Designing a minibinder against Ribonuclease T

The target is Ribonuclease T from Actinobacillus pleuropneumoniae serotype 5b.

Target sequence: MTEQVTDYNFLKNRFRGYLPVIIDVETAGLNAQTDALLELAAITVKMDENGYLVPDQKCHFHIQPFEGANINPDSLKFNGIDIDNPLRGAVPENIAIPEMFKMVRRAMKEQGCQRAVIVAHNATFDQAFVQAAVKRINAKRDPFHPFAMFDTATLAGFMYGQTVLVKACQMAKIPFDGKQAHSALYDTEKTTELFCAMVNRLKDLGGFPLVSDSESNV

Starting binder sequence: SEEEEIIRAAREAARAAARAGESLRNIPFSFNDKDYYAKFVRYKGKSYVLIISSTGEIVIEREIKSLLEQ

Computed backbone of the complex, before any changes:
Amino acid sequence: MTEQVTDYNFLKNRFRGYLPVIIDVETAGLNAQTDALLELAAITVKMDENGYLVPDQKCHFHIQPFEGANINPDSLKFNGIDIDNPLRGAVPENIAIPEMFKMVRRAMKEQGCQRAVIVAHNATFDQAFVQAAVKRINAKRDPFHPFAMFDTATLAGFMYGQTVLVKACQMAKIPFDGKQAHSALYDTEKTTELFCAMVNRLKDLGGFPLVSDSESNV
Amino acid sequence: SEEEEIIRAAREAARAAARAGESLRNIPFSFNDKDYYAKFVRYKGKSYVLIISSTGEIVIEREIKSLLEQ
């Protein structure tokens, strides 16, 4: 807290010390405990000089199915991932997850944040797969809050009346190419644009926090 | 070229891993203060080196004559 007035143009203050990290996964099924994690993208955010939220750092890993993972062929048809192609450049979870954590911890230090919080479209799905991978590899120094999340489907439903990613992007005037959908990186980038647009729209409409007698805080 | 230098560093790391009896599937190495992972793979009768950055990007994909040569 600065003296008597918190400056919400600093990311450390905007979300009570949480760094939002936008995540999208591709998987070989719906069950995070048994089905393979196949692709992970993560994008951190920062505030620019004017207090607008913008993308910062990103990572994108193709992931080798964990030993004994279930592979649902319908899921592979849906996401187009060829797990048998070694040129996919897949790495095991115990490379992908720690590298993502290093990036997140670096961004937390740069922005003055104490924890990370997942942001995703239908975020319980992505959180469950990331948490299952963390447990499988016994990952250390996990920066993420164990259950807090920002769900962009919920936020877009509130802001725009649209819960489907492509329709929410349309309402936010974010170009969306359906041919690139269901790539973890593309979907993460679009979810990042959507999250930033919603946060920044609130800033333009009156800032944060909104108070019932904003006159006492101006 | 810088790509050739990175591949040369990857091959040196692969030789060290081989001497240590370690896996050659995901070989960590550094070049110019950046961290990478090297993969040496066979696919459809050809050999390849893949260099993967710490952000997961495949920064080099190159067909090679052998996995550790030469």
């Amino acid at each position: 807290m600065t003296e008597q007035v918190t400056d919400y143009n600093f990311l450390k203050n905007r979300f009570r010390g949480y760094l939002p990290v936008i995540i999208d996964v591709e998987t070989a099924g719906l069950n995070a405990q048994t089905d393979a994690l196949l692709e992970l993208a993560a994008i951190t955010v920062k505030m620019d000089e004017n207090g607008y939220l913008v993308p910062d750092q990103k990572c994108h890993f193709h992931i080798q199915p964990f030993e004994g993972a279930n592979i649902n062929p319908d899921s592979l048809k849906f996401n187009g991932i060829d797990i048998d192609n070694p040129l996919r450049g897949a790495v095991p979870e115990n490379i992908a997850i720690p590298e993502m954590f290093k990036m997140v911890r670096r961004a937390m230090k740069e922005q003055g944040c104490q924890r990370a919080v997942i942001v995703a479209h239908n975020a319980t799905f992505d959180q469950a797969f990331v948490q299952a991978a963390v447990k499988r590899i016994n990952a250390k120094r996990d920066p993420f809050h164990p259950f807090a999340m920002f769900d962009t489907a919920t936020l877009a439903g509130f802001m725009y009346g649209q819960t489907v990613l492509v329709k929410a992007c349309q309402m936010a005037k974010i170009p969306f190419d359906g041919k690139q959908a269901h790539s973890a990186l593309y979907d993460t980038e679009k979810t990042t644009e959507l999250f930033c647009a919603m946060v920044n729209r609130l800033k333009d409409l009156g800032g944060f926090p909104l108070v019932s007698d904003s006159e006492s805080n101006v | 070229s810088e790509e050739e230098e990175i591949i040369r560093a990857a091959r040196e790391a692969a030789r060290a891993a081989a001497r240590a009896g370690e896996s050659l599937r995901n070989i960590p190495f550094s070049f110019n203060d950046k961290d990478y992972y090297a993969k040496f793979v066979r696919y459809k009768g050809k050999s390849y080196v893949l260099i993967i950055s710490s952000t997961g990007e495949i920064v080099i994909e190159r067909e090679i004559k052998s996995l550790l040569e030469q």

All structures and outcomes here are computed predictions, unverified by measurement.

1. Problem: Binder L50, on the third strand, rests against target L87. What does L50I do to the interaction with the target? Solution: It is predicted to loosen it, so the starting design remains the current lead. I50 still meets L87, but binder Y43 loses its contact with target N85. Isoleucine branches closer to the backbone than leucine, which may subtly shift the neighboring packing.

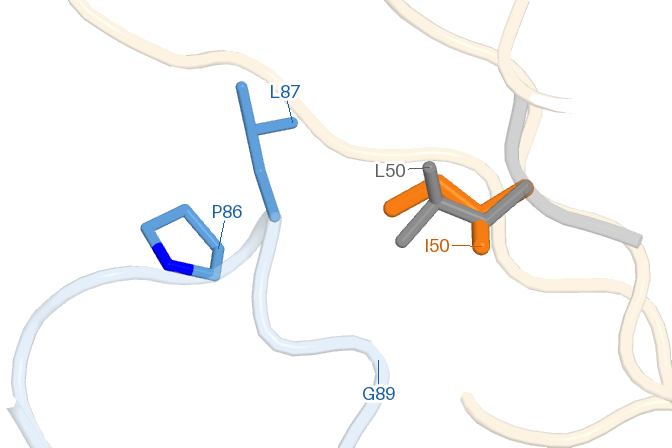
L50I beside target P86, L87 and G89, with the old side chain in gray, the new one in orange and target residues in blue. Here and below, any dashes link polar atoms that lie close in one sampled model; the text goes by what most predictions agree on, which may be fewer bonds.

2. Problem: Binder Y37, on the second strand, lies against I95 and E99 of a target helix and hydrogen-bonds to E99. Is the Y37H mutant expected to keep, gain or lose binding? Solution: It is expected to lose a great deal, and Y37 stays. The mutant cannot be placed reliably on the target, so its contacts are unknown. The shorter, more polar histidine probably cannot replace both tyrosine's broad ring and its far-reaching hydroxyl.

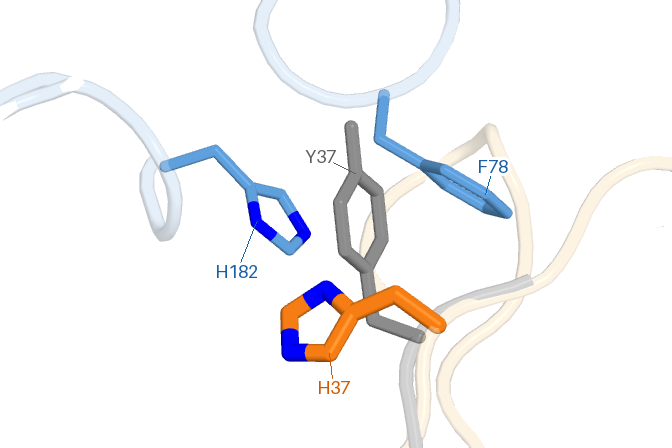
Y37H, with the old binder laid onto the new pose and target F78 and H182 drawn.

3. Problem: Binder T55, in a loop, touches target C59 and shares a backbone-to-backbone hydrogen bond with target H60. How should T55M rank against the current lead? Solution: Above it in predicted binding, and the change is carried forward. M55 keeps both interactions and also reaches target M103. A long, flexible, nonpolar side chain suits a methionine neighbor, which may account for the gain in this setting.

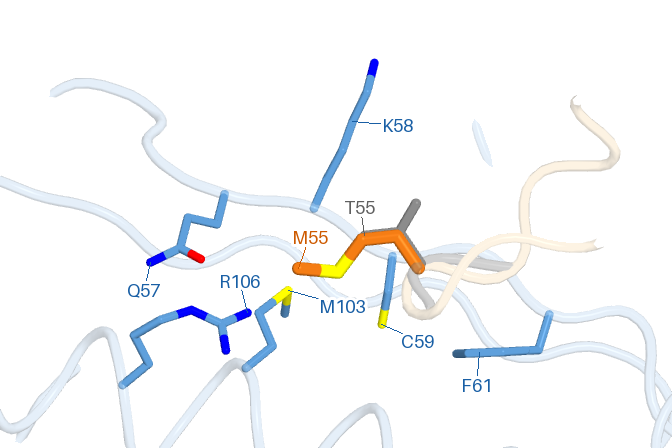
T55M among target residues including C59, F61 and M103.

4. Problem: L50S puts a small polar side chain where the binder's leucine meets target L87. What does it do to the interaction? Solution: It loosens the modelled interaction severely and is discarded. S50 only grazes L87. Binder K39 loses its packing with target G89 and binder Y43 with target N85, although binder I58 now meets G89. Serine probably leaves too little nonpolar surface to cover the target's leucine.

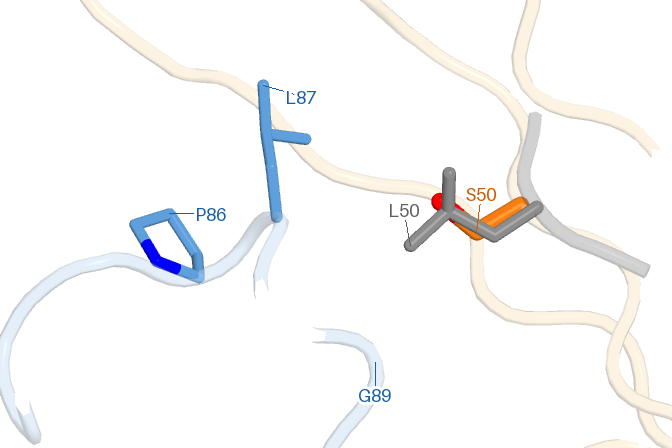
L50S beside target P86, L87 and G89.

5. Problem: Binder D35, on the second strand, has no consistent contact with the target. Would you expect the D35Q mutant to keep, gain or lose binding? Solution: It is predicted to keep it, and the current lead stands. Q35 just brushes target E99. Removing a negative charge near a glutamate could help in principle, but this position seems too peripheral for that to matter.

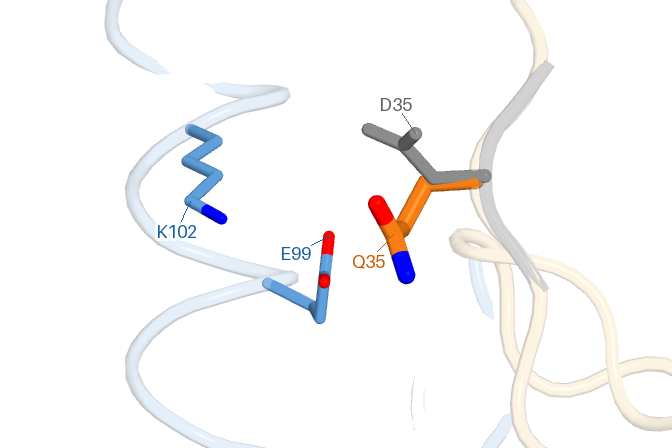
D35Q with target E99 and K102.

6. Problem: Binder V41, on the second strand, sits against target P86. Where should V41F rank relative to the current lead? Solution: About level in predicted binding, so V41 stays. F41 touches both P86 and L87 of the target, while binder Y43 loses target N85. There appears to be room for an aromatic ring, but its wider reach brings no net benefit.

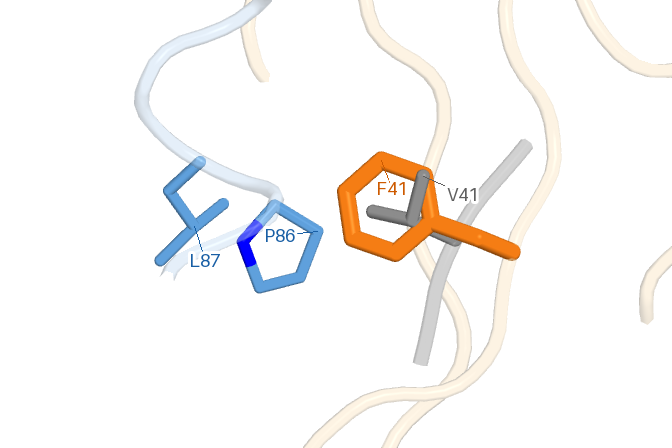
V41F with target P86 and L87.

7. Problem: L50I is now applied to the binder carrying M55, in which L50 still rests on target L87. What does it do to the interaction here? Solution: Nothing notable; the predicted interaction holds, and L50 is retained. As in the first mutant, I50 keeps L87 and binder Y43 loses target N85. These contacts do not explain why the change costs something there and not here, but isoleucine improves on leucine in neither setting.

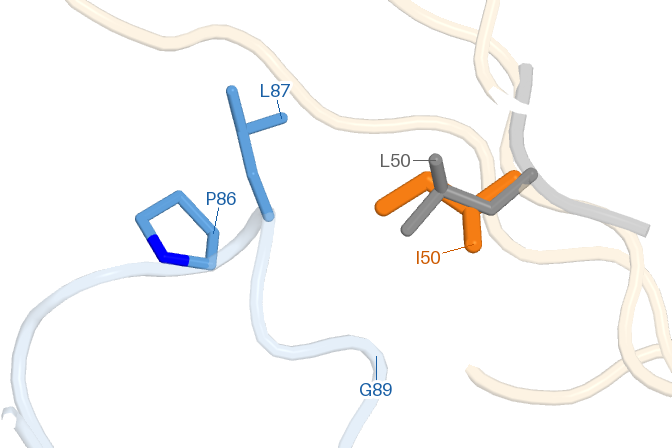
L50I next to target P86, L87 and G89.

8. Problem: Binder E61, on the fourth strand, makes only glancing contact with target L87. Is the E61Q mutant likely to keep, gain or lose binding? Solution: It is predicted to gain, and it becomes the current lead. Q61 touches L87 just as lightly, so the contacts offer no explanation. One possibility is that a neutral amide is easier than a charged carboxylate to shield partly from water beside a leucine.

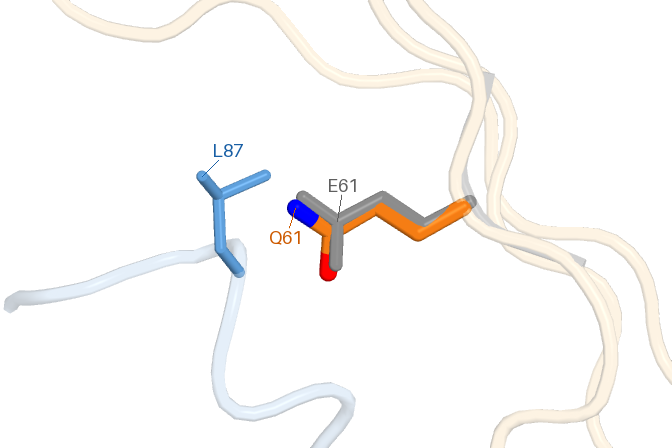
E61Q with target L87.

9. Problem: Binder S54, in a loop, skims target F61 and E99. How should S54T rank against the current lead? Solution: Level in computed binding, and the change is not kept. T54 settles more firmly against E99, and binder N26 picks up target P92. The added methyl group apparently fits, though the extra packing seems to be worth little.

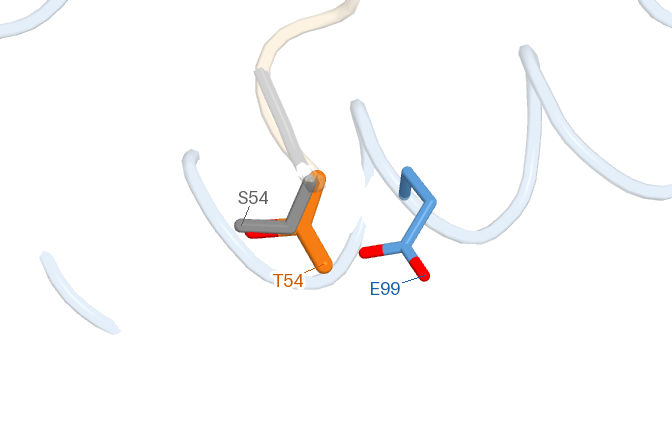
S54T with target E99.

10. Problem: Binder I52, on the third strand, lies over target G89. What does I52V do to the interaction? Solution: It is predicted to loosen it, so I52 stays. V52 hardly reaches G89, and a new contact between binder I58 and that glycine does not make up the loss. Glycine has no side chain to offer, so the binder probably needs isoleucine's extra carbon to fill the space over the target backbone.

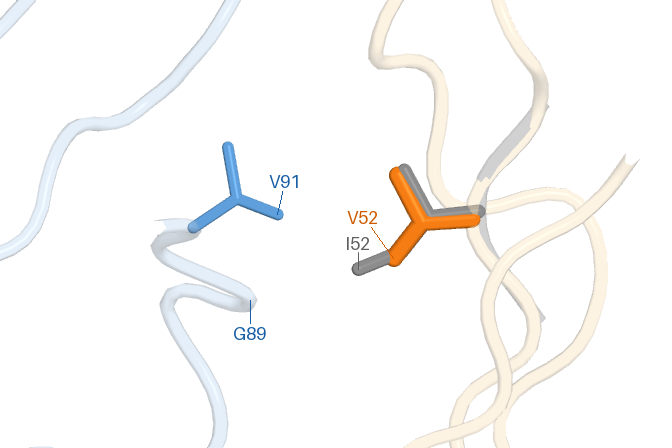
I52V with target G89 and V91.

11. Problem: Binder Q61 lies at the fringe of target L87. Should the Q61W mutant keep, gain or lose binding? Solution: It is expected to lose binding and is set aside. Despite its size, W61 still only brushes L87, and binder Y43 parts from target N85. The bulky ring may disturb its neighbors without finding a surface of its own to cover.

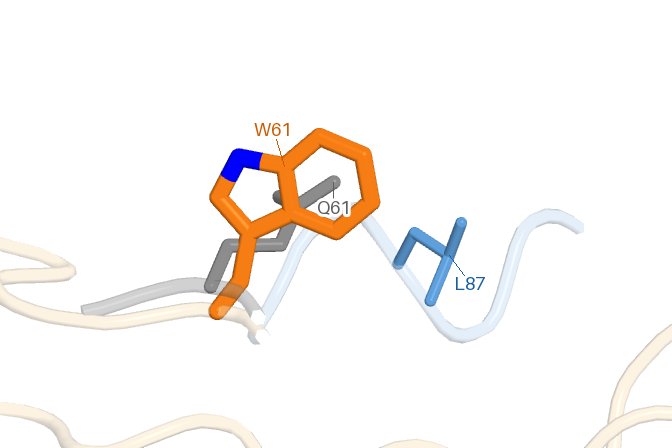
Q61W with target L87.

12. Problem: Binder M55 touches target C59 and M103, and its backbone bonds to that of target H60. How should M55T, which restores the starting residue, rank against the current lead? Solution: About level in predicted binding, and M55 remains. T55 gives up M103 but keeps C59 and the hydrogen bond. This tempers the lesson of the third mutant: with Q61 present, reaching M103 appears dispensable, and the contacts do not show why.

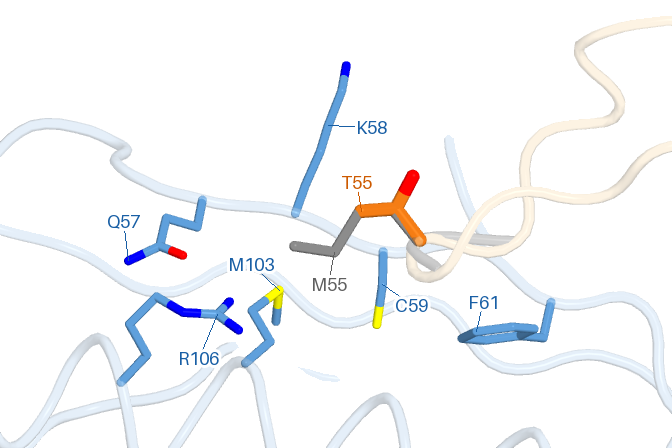
M55T among target residues including C59, F61 and M103.

13. Problem: Binder R42, on the second strand, scarcely contacts target P86. What does the charge reversal R42E do to the interaction? Solution: Very little; the modelled interaction holds, and R42 is kept. E42 is just as marginal to P86, while binder N26 gains a contact with target P92. Tolerance of either charge suggests that this side chain contributes little to the interface.

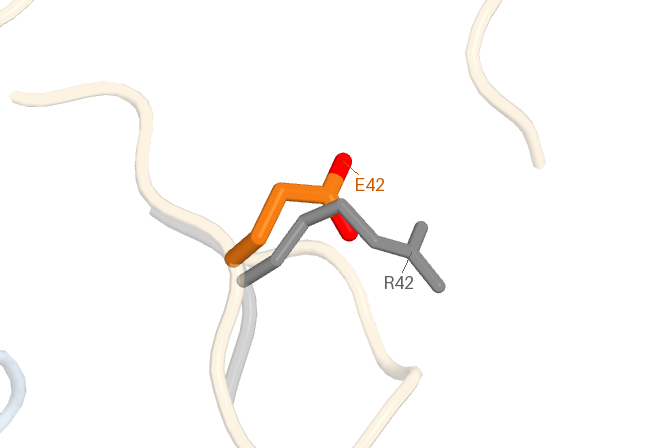
R42E, with no target residue close enough to be drawn.

14. Problem: S54H places a ring in the binder loop where serine lightly touches target F61 and E99. Is this mutant expected to keep, gain or lose binding? Solution: The prediction is a loss, so S54 stays. H54 makes the same faint contacts, which leaves the cause unclear. Since threonine is tolerated, the loop may simply accommodate small side chains better than a ring.

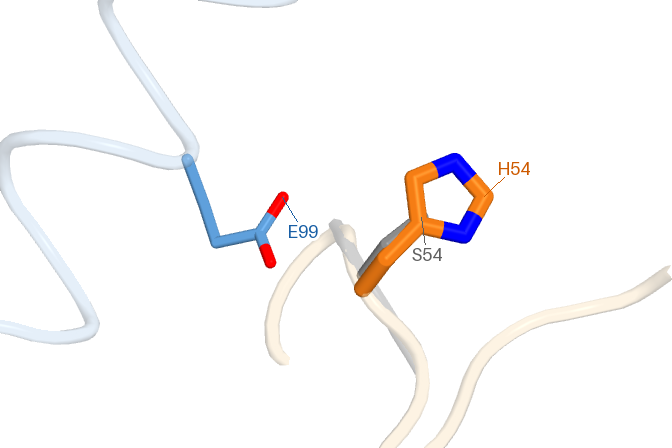
S54H with target E99.

15. Problem: M55S shortens the binder side chain that spans target C59 and M103. Where should it rank against the current lead? Solution: Level in predicted binding, with M55 again retained. S55 loses M103 but preserves the C59 contact and the backbone bond to target H60. Methionine, threonine and serine all share those interactions, which may be the main job of this position.

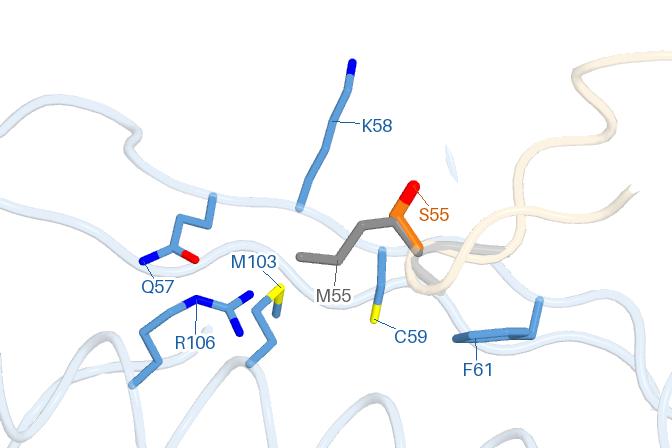
M55S among target residues including C59, F61 and M103.

16. Problem: Binder K39, on the second strand, leans on target G89 and hydrogen-bonds to the backbone of target A90. What does K39S do to the interaction? Solution: It is predicted to tighten it, and the mutant becomes the current lead. S39 has no lasting target contact, but binder N26 now meets target V91. Immobilizing a long, charged lysine and stripping away its water may cost more than its hydrogen bond repays, or its removal may let neighbors settle closer.

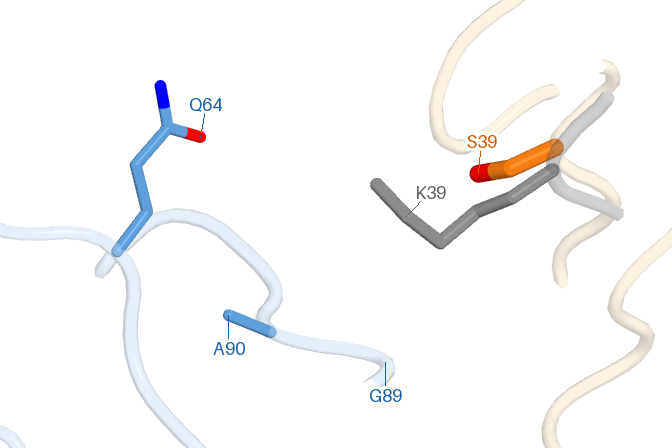
K39S with target Q64, G89 and A90.

17. Problem: Binder I58, in a loop, grazes target L87, R88 and G89. Would the I58W mutant keep, gain or lose binding? Solution: It is expected to keep it, and I58 stays. W58 lies against R88 and G89, binder Q61 gains a hydrogen bond to the backbone of L87, and binder I52 trades target G89 for target F61. The ring seems to rearrange the packing without improving it overall.

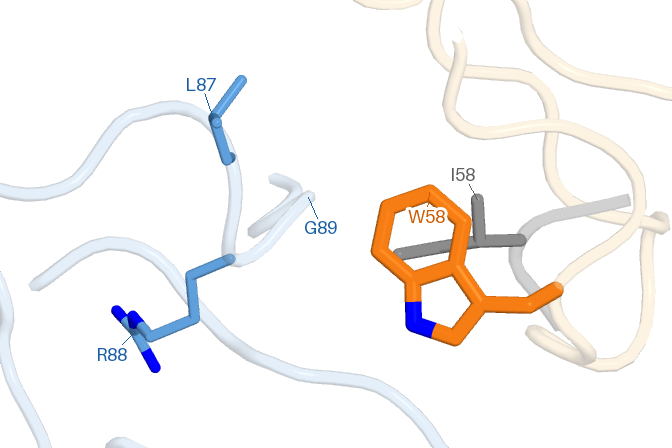
I58W with target L87, R88 and G89.

18. Problem: V41T swaps a methyl group for a hydroxyl where the binder meets target P86. How should it rank against the current lead? Solution: Level in modelled binding, so V41 remains. T41 has nearly the shape of valine and keeps the proline contact. With phenylalanine also tolerated, this position appears undemanding about size and modest polarity.

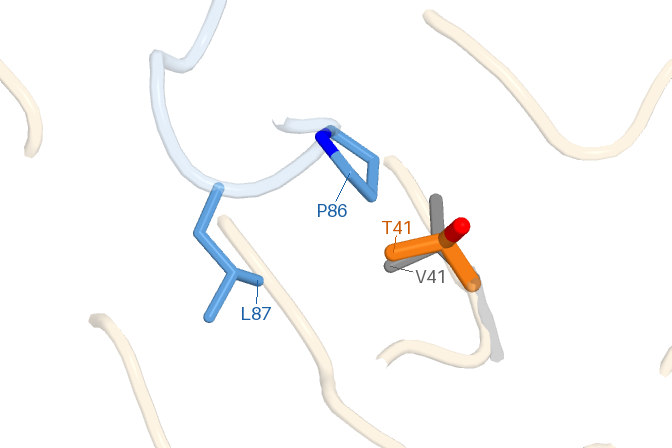
V41T with target P86 and L87.

19. Problem: Binder N26, on the first strand, now rests against target V91 and I95. What does N26S do to the interaction? Solution: It is predicted to tighten it slightly, and the change is kept. S26 only skims target A90, V91, P92 and I95. A small serine may fit beside this largely nonpolar stretch more easily than an amide does, though the lighter contacts do not themselves explain the gain.

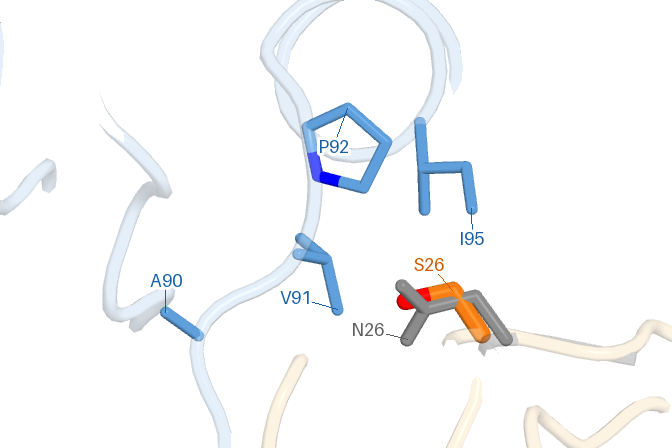
N26S with target A90, V91, P92 and I95.

The best design overall is N26S+K39S+T55M+E61Q, which ranks far above the start in predicted binding and has a confidently modelled interface.

Final binder sequence: SEEEEIIRAAREAARAAARAGESLRSIPFSFNDKDYYASFVRYKGKSYVLIISSMGEIVIQREIKSLLEQ

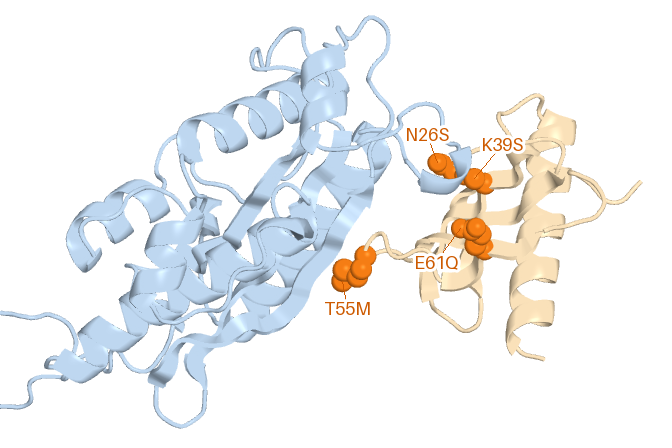
The whole final complex, with the target in pale blue, the binder in pale orange and the side chains that differ from the start as orange spheres.

The predictions favor a binder that covers the target's N85 to G89 stretch with aromatic and nonpolar side chains. Binder Y43, Y48 and L50 gather around target L87, binder V41 meets target P86, and binder I52 covers target G89, although Y43 and Y48 are supported by contacts alone. Binder position 37 favors tyrosine, which lies against target I95 and hydrogen-bonds to target E99. Binder position 55 pairs its backbone with target H60; methionine there also reaches target M103, but its advantage is inconsistent.

Around this core, the predictions favor serine at binder position 39 and, slightly, at 26, glutamine at 61, and a small residue at 54. They argue most strongly against histidine at 37 and serine at 50, and also against valine at 52, histidine at 54 and tryptophan at 61. Added contacts alone are a poor guide: larger rings at binder positions 41 and 58 touch more of the target without improving predicted binding.